Reading a nanobody interface through its side chains

The starting design is a nanobody modelled against a CobW C-terminal domain-containing protein from Synechococcus, where it lies across helices and neighbouring loops.

Target sequence: MVKLDGVWDRQTLEALLRQQFTAMGLLRAKGYAAIAGKSLPLMIQAVGPRLETWYQARSDYRGGLTLVLIGLAVDPAPLRTALRDLRLPPS

Starting nanobody: QVQLVESGGGLVQPGGSLRLSCAASRSISSMLALGWYRQAPGKERESVASHYISGRTVYADSVKGRFTISRDNAKNTVYLQMNSLKPEDTAVYYCTTFDASEIAPSWGQGTQVTVSS

In silico complex, binder last:
């Protein structure tokens, strides 16, 4: 699982996830992320190479990013580092 | 790996202007993020300006209205226009890029900007 505070740019986040989910050989991914300028979290779901995202309210949302990665022998650390580096800087 | 070379730094009086350039060794058009950081002596490196693949820009509060990040994809070059310079802008300025296939940003060697009377 990857859990980070902060906010992301939607297009930057989606482009990173598409590239990295393919490179990691994931079976599935599920989670959400805080997007700059949006009050609702961006929901994230991936099945194989397909990535779907949409905005949706959820009662347990506290900001930040949460991703559960599902696959054989998946190492989340490189993706966590990349996501940390791509957070929007605080103002 | 992307190689980045900054230029355009120098000595300038308060109120002056400088334009920093950052030449990239390959295409920047698909980079997820482009940015400028600075580090003054005895201080931590701080983000100055960022330009994301979406076109979104983010500036540090201390430079808003004075600095402008831009890019020229045909020349593989990132710019920082710095106007109304102040002594507190004195620092080494670093260009950075982030490619989707990388796990960390690429950094230039930096260019010195000194604002002093």
């Amino acid at each position: 699982m990857v859990k980070l505070d902060g906010v992301w740019d939607r297009q930057t986040l989606e482009a990173l996830l598409r590239q990295q989910f393919t490179a990691m050989g994931l079976l599935r991914a599920k989670g959400y992320a805080a997007i700059a300028g949006k009050s609702l979290p961006l929901m994230i779901q991936a099945v194989g190479p397909r990535l779907e995202t949409w905005y949706q309210a959820r009662s347990d949302y506290r900001g930040g990013l949460t991703l559960v990665l599902i696959g054989l022998a998946v190492d989340p650390a490189p993706l966590r580092t990349a996501l940390r580096d791509l957070r929007l800087p605080p103002s | 790996q992307v190689q980045l070379v900054e230029s355009g730094g120098g000595l300038v009086q308060p109120g002056g202007s400088l334009r920093l350039s950052c030449a990239a060794s390959r295409s920047i058009s698909s980079m997820l993020a482009l940015g400028w950081y600075r580090q003054a002596p005895g201080k931590e490196r701080e983000s100055v300006a960022s330009h994301y693949i979406s076109g979104r820009t983010v500036y540090a509060d201390s430079v808003k209205g004075r600095f402008t990040i831009s890019r020229d994809n045909a020349k593989n070059t990132v710019y920082l226009q710095m106007n109304s310079l102040k002594p507190e802008d004195t620092a080494v300025y670093y260009c950075t890029t982030f490619d989707a296939s990388e796990i960390a940003p690429s950094w230039g060697q930096g260019t010195q900007v000194t604002v002093s009377s």

Numbering is sequential along each chain and follows no antibody scheme. The binder's Leu32 in CDR1 and Phe98 in CDR3 cover a helical patch around target Leu86. In CDR2, Ser54 and Arg56 make polar contacts with target Asp9, while Tyr52 and Val58 rest on target Leu88 and Pro89, respectively.

All structures and binding outcomes here are predictions, with no experimental measurements behind them. Each mutant is compared with the parent sequence, meaning the best design up to that point.

If Glu102Gln goes ahead, the parent sequence is predicted to be outperformed as a binder. This CDR3 glutamate only grazes target Gln20, and glutamine makes no lasting contact, so the contacts do not explain the gain. Removing a negative charge may help. Gln102 is kept.

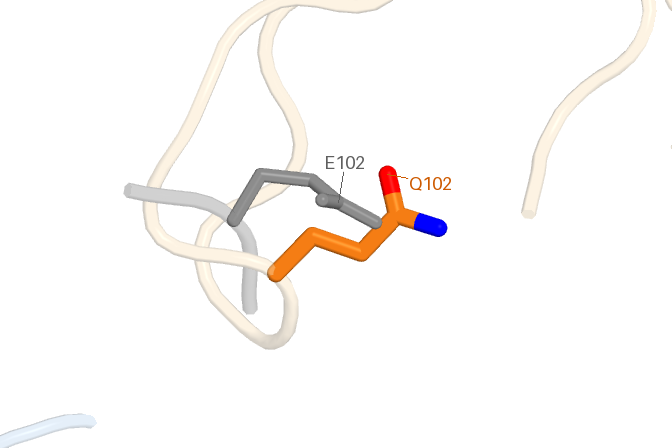
Glu102Gln, with the old side chain gray and the new one orange; target residues, blue in close-ups, are too distant to appear here. The close-ups each come from a single predicted structure, whose polar contacts are dashed; a bond that most other predictions lack is treated as absent in the text.

For Tyr52Met with Ser101Asp, predicted affinity is far lower than the parent's. Binder Tyr52 lies against target Leu88, and Ser101 brushes target Gln19 and Gln20. The mutant cannot be placed reliably on the target. Either the lost ring or the added charge could be responsible, and both replacements are dropped.

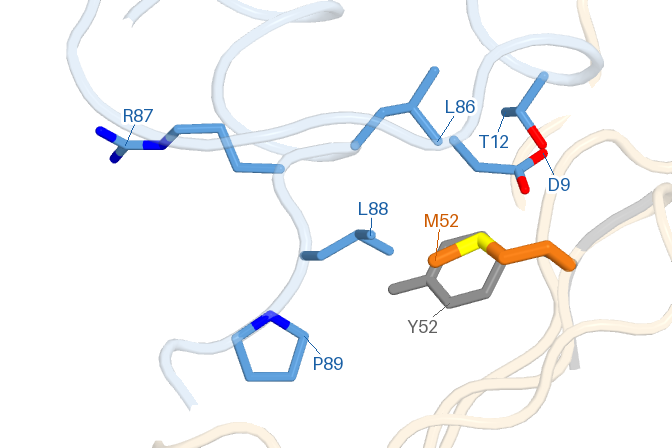
Tyr52Met, with target Asp9, Thr12 and Leu86 through Pro89.

The Pro105Ser mutant's modelled binding far outperforms the parent's. Proline at this CDR3 position hardly reaches target Asp85, whereas serine hydrogen-bonds to it. A hydrogen-bond donor suits a carboxylate, which plausibly explains the gain, although contacts also shift around target Asp9, Leu88 and Pro89. Ser105 joins the parent sequence.

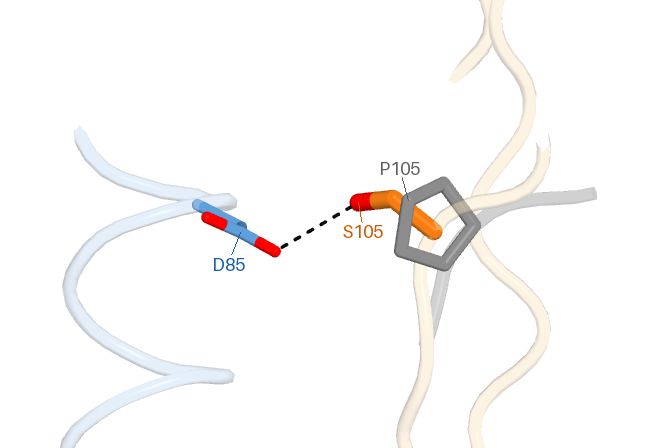
Pro105Ser beside target Asp85.

The computed verdict on Arg56Asn is that binding worsens greatly. The binder's arginine forms a salt bridge with target Asp9, and with asparagine no dependable binding arrangement emerges. A shorter, neutral side chain probably lacks both the reach and the charge for this pairing. Arg56 stays.

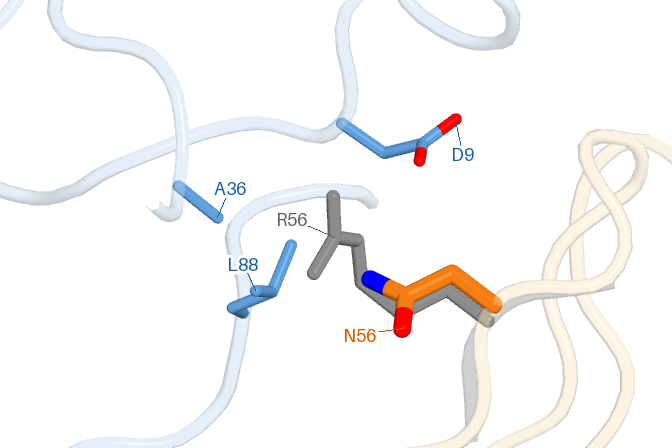
Arg56Asn, with target Asp9, Ala36 and Leu88.

The predicted affinity of Met31Phe, set against the parent's, comes out behind. Neither side chain at this CDR1 position touches the target consistently, so the contacts offer no explanation. The rigid ring might disturb the loop that carries binder Leu32. Met31 is retained.

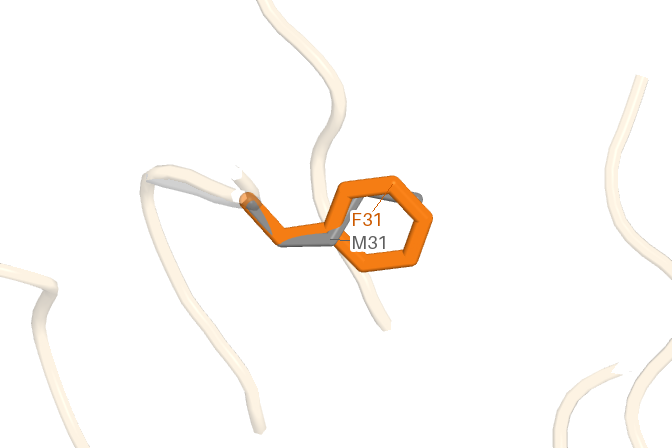
Met31Phe, with no target residue near enough to draw.

If Phe98Met is made, the parent is expected to remain much the better binder. Phenylalanine spans target Ala82, Asp85 and Leu86, while methionine reaches only the last two, and several contacts rearrange elsewhere. The broad, flat ring seems to cover this helix better than a flexible chain, so Phe98 remains.

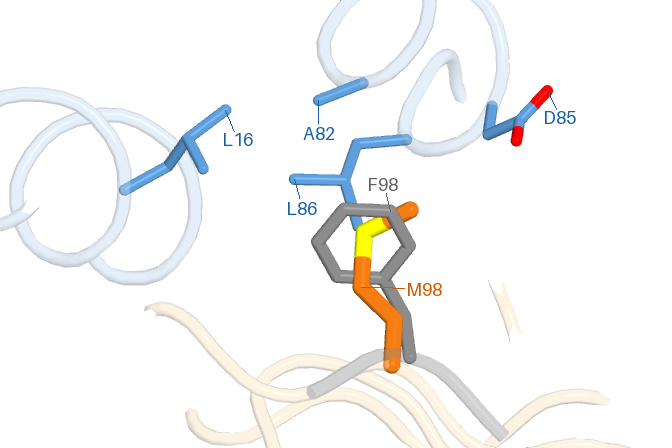
Phe98Met among target Leu16, Ala82, Asp85 and Leu86.

For Ile103Ala, computed affinity is higher than the parent's. Isoleucine touches target Gln20, Pro78 and Ala82, and alanine keeps only Gln20, but binder Phe98 now also reaches target Leu16. Trimming one CDR3 side chain may let a more important neighbour settle in. Ala103 is carried forward.

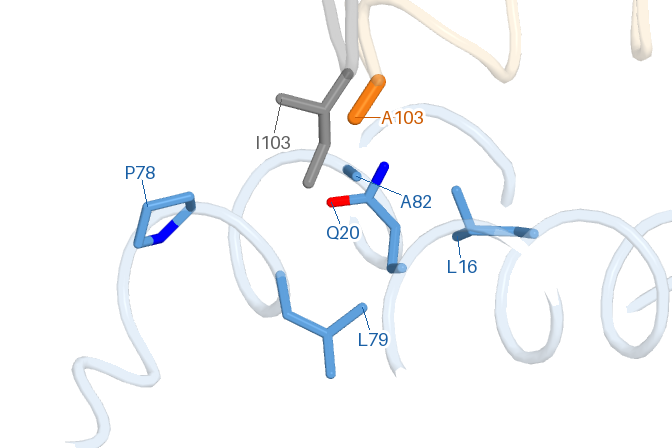
Ile103Ala, with target Leu16, Gln20, Pro78, Leu79 and Ala82.

The mutant combining Leu32Asp and Ser105Glu is predicted to underperform the parent by a wide margin. Binder Leu32 sits against target Thr12, Leu16 and Leu86, and Ser105 bonds to target Asp85. The mutant has no convincing modelled position. One new carboxylate would face a largely hydrophobic patch and the other a like charge, so either could be harmful. Neither is kept.

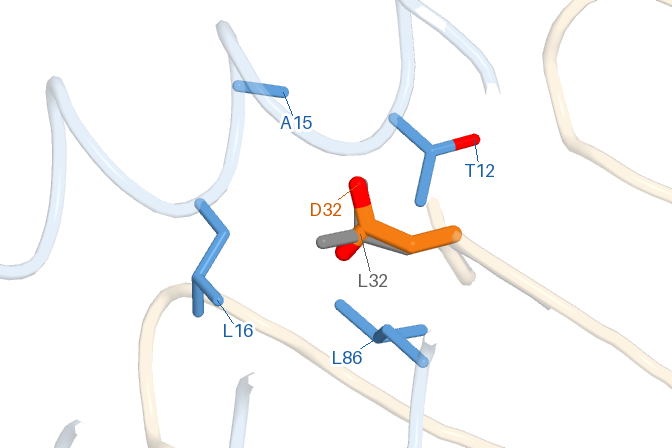
Leu32Asp, overlaid on the parent's pose, with target Thr12, Ala15, Leu16 and Leu86.

The verdict on Leu32Val is much weaker predicted binding. Valine still touches target Thr12 and Leu86 and adds a backbone hydrogen bond to Thr12, but it loses Leu16. The bond from binder Ser105 to target Asp85 also disappears. Hydrophobicity alone appears insufficient here, with leucine's length and shape helping to seat the binder. Leu32 stays.

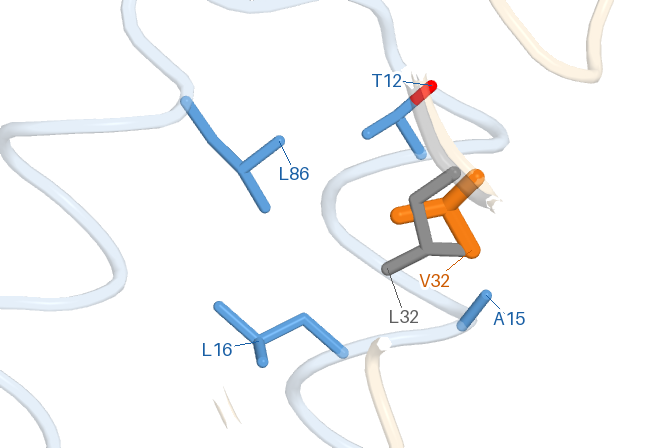
Leu32Val facing target Thr12, Ala15, Leu16 and Leu86.

With Ala103Val and Ser105Pro together, modelled affinity comes out far behind the parent's. Valine trades target Gln20 for Pro78 and Ala82, and proline gives up the hydrogen bond to target Asp85. The pair restores some bulk at one position and the original residue at the other. The loss agrees with the earlier single replacements, though it cannot be divided between the two. Both are discarded.

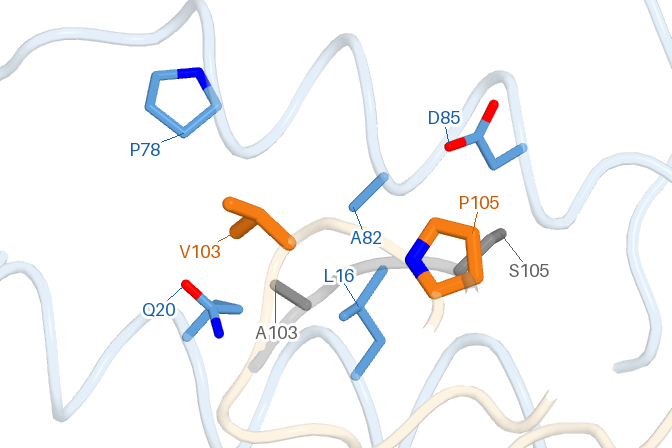
Ala103Val and Ser105Pro, with target Leu16, Gln20, Pro78, Ala82 and Asp85.

If Tyr52Val goes ahead, the parent is predicted to be roughly matched as a binder. Valine keeps contact with target Asp9 and exchanges Leu88 for Thr12. Binder Ser54 loses its hydrogen bond to Asp9, but binder Ser50 meets target Pro89, and binder Asp61 engages target Pro90 and Ser91. These shifts may cancel out. With no clear gain, Tyr52 is retained.

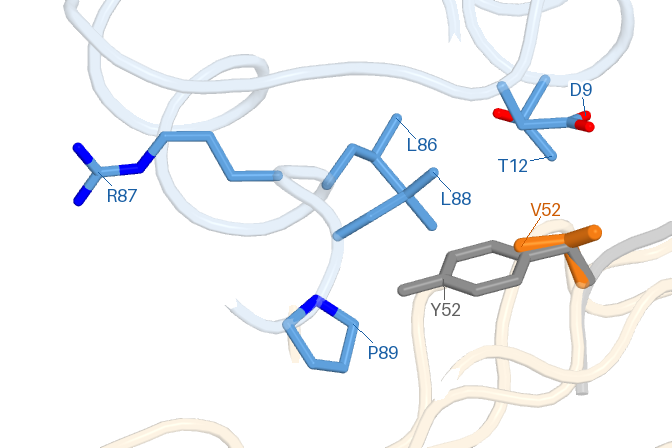
Tyr52Val, with target Asp9, Thr12 and Leu86 through Pro89.

For Ser105Gly, expected affinity is far lower than the parent's. Glycine loses the hydrogen bond to target Asp85 and makes no stable contact in its place. This suggests that serine's advantage comes from its hydroxyl, beyond simply removing proline, although glycine may also loosen the loop. Ser105 stays.

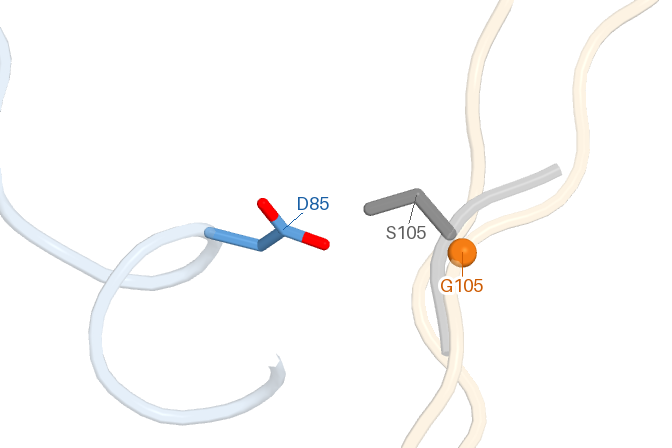
Ser105Gly beside target Asp85.

The Ser54Asp mutant's computed binding falls far short of the parent's. Serine hydrogen-bonds to target Asp9 and leans on target Gln11, while the mutant finds no reliable placement. Two carboxylates side by side probably repel where a hydroxyl and a carboxylate could pair. The replacement is rejected.

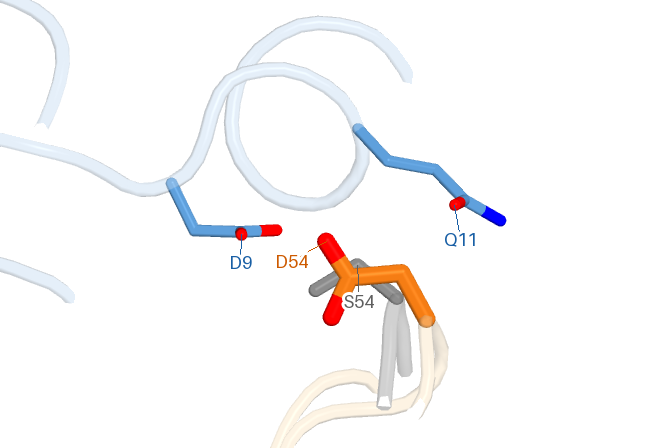
Ser54Asp, overlaid on the parent's pose, with target Asp9 and Gln11.

The verdict on Ala33Arg with Ile53Ser is improved predicted binding. Alanine scarcely meets target Leu86, whereas arginine forms a salt bridge with target Asp85 and a hydrogen bond to its backbone. Serine gives up most of isoleucine's contact with target Gln11 and Thr12, while binder Tyr52 picks up Thr12. The arginine is a tempting explanation, but neither replacement is tested alone. Both enter the parent sequence.

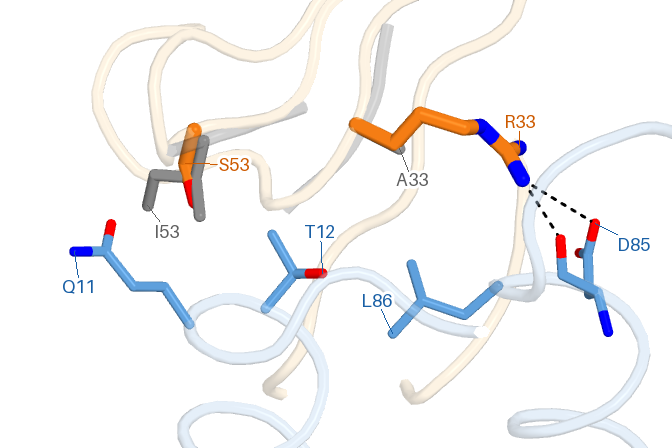
Ala33Arg and Ile53Ser, with target Gln11, Thr12, Asp85 and Leu86.

The modelled affinity of Ala100Leu, set against the parent's, comes out ahead. Alanine touches target Gln19 and makes a backbone hydrogen bond to Gln20, while leucine lies across target Ala15 and Gln19. New hydrogen bonds link binder Tyr52 to the target's Leu86 backbone and binder Ser101 to target Gln19. Meanwhile, binder Leu32 loses target Ala15 and Leu16, and Arg33 loses its salt bridge. The larger side chain and new bonds apparently outweigh those losses, and Leu100 is kept.

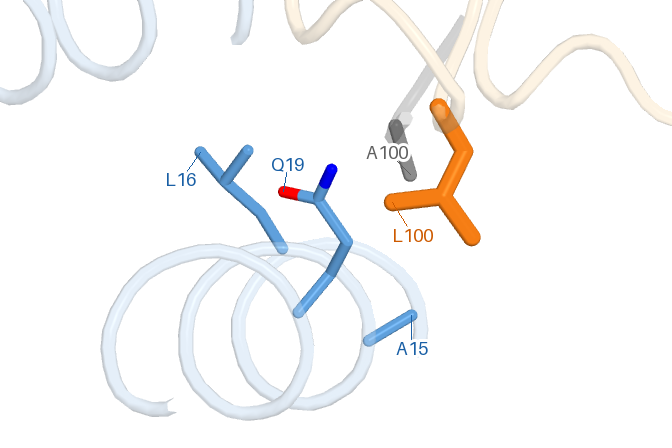
Ala100Leu, with target Ala15, Leu16 and Gln19.

If Arg56Phe and Phe98Tyr are made together, the parent is predicted to be the better binder by far. Phe56 rests on target Ala36 and Leu88 but cannot form the salt bridge to Asp9. Tyr98 touches the same residues as phenylalanine, and the newly gained hydrogen bonds from binder Tyr52 and Ser101 vanish. Losing the salt bridge is a likely cause, given Arg56Asn, but the added hydroxyl could also cost something. Neither replacement is adopted.

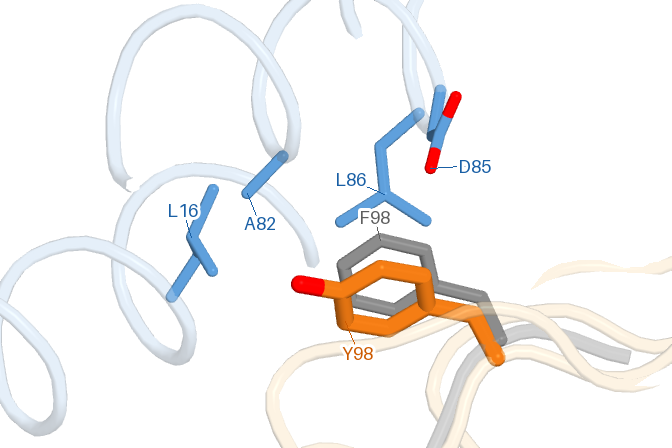
Phe98Tyr among target Leu16, Ala82, Asp85 and Leu86.

The best design overall carries Ala33Arg, Ile53Ser, Ala100Leu, Glu102Gln, Ile103Ala and Pro105Ser. Its interface is modelled with confidence, and it is predicted to bind far better than the starting nanobody.

Final sequence: QVQLVESGGGLVQPGGSLRLSCAASRSISSMLRLGWYRQAPGKERESVASHYSSGRTVYADSVKGRFTISRDNAKNTVYLQMNSLKPEDTAVYYCTTFDLSQAASSWGQGTQVTVSS

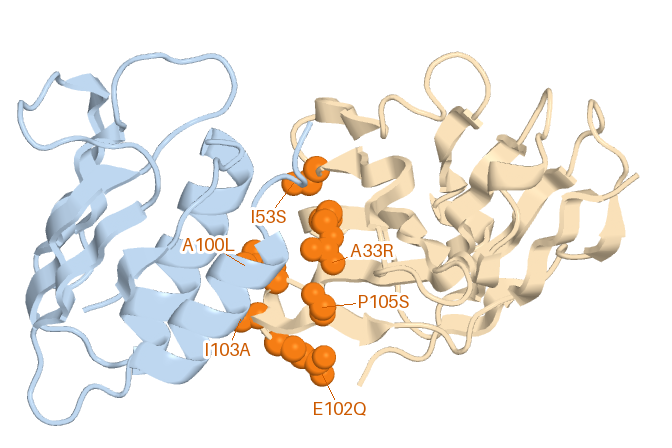
The final complex, with the target pale blue, the binder pale orange and the side chains that differ from the start as orange spheres.

Against this target, the predictions favor a hydrophobic centre flanked by partners for two aspartates. On the helical patch formed by target Thr12, Leu16, Ala82 and Leu86, they prefer binder Leu32 to valine and Phe98 to methionine. Nearby, they favor leucine at binder position 100 to cover target Ala15 and Gln19, and a small residue at 103.

Target Asp9 is best served by binder Ser54 and the long, positive Arg56, and target Asp85 by binder Ser105. Binder Arg33, which bonds to the backbone of Asp85, is favored in combination with Ser53. Binder position 52 accepts tyrosine or valine, and away from direct contact, Met31 and a neutral Gln102 are preferred. The predictions argue against placing acidic side chains opposite either aspartate or the hydrophobic patch, shrinking binder Leu32 or Phe98, and removing the polar groups at binder positions 56 and 105.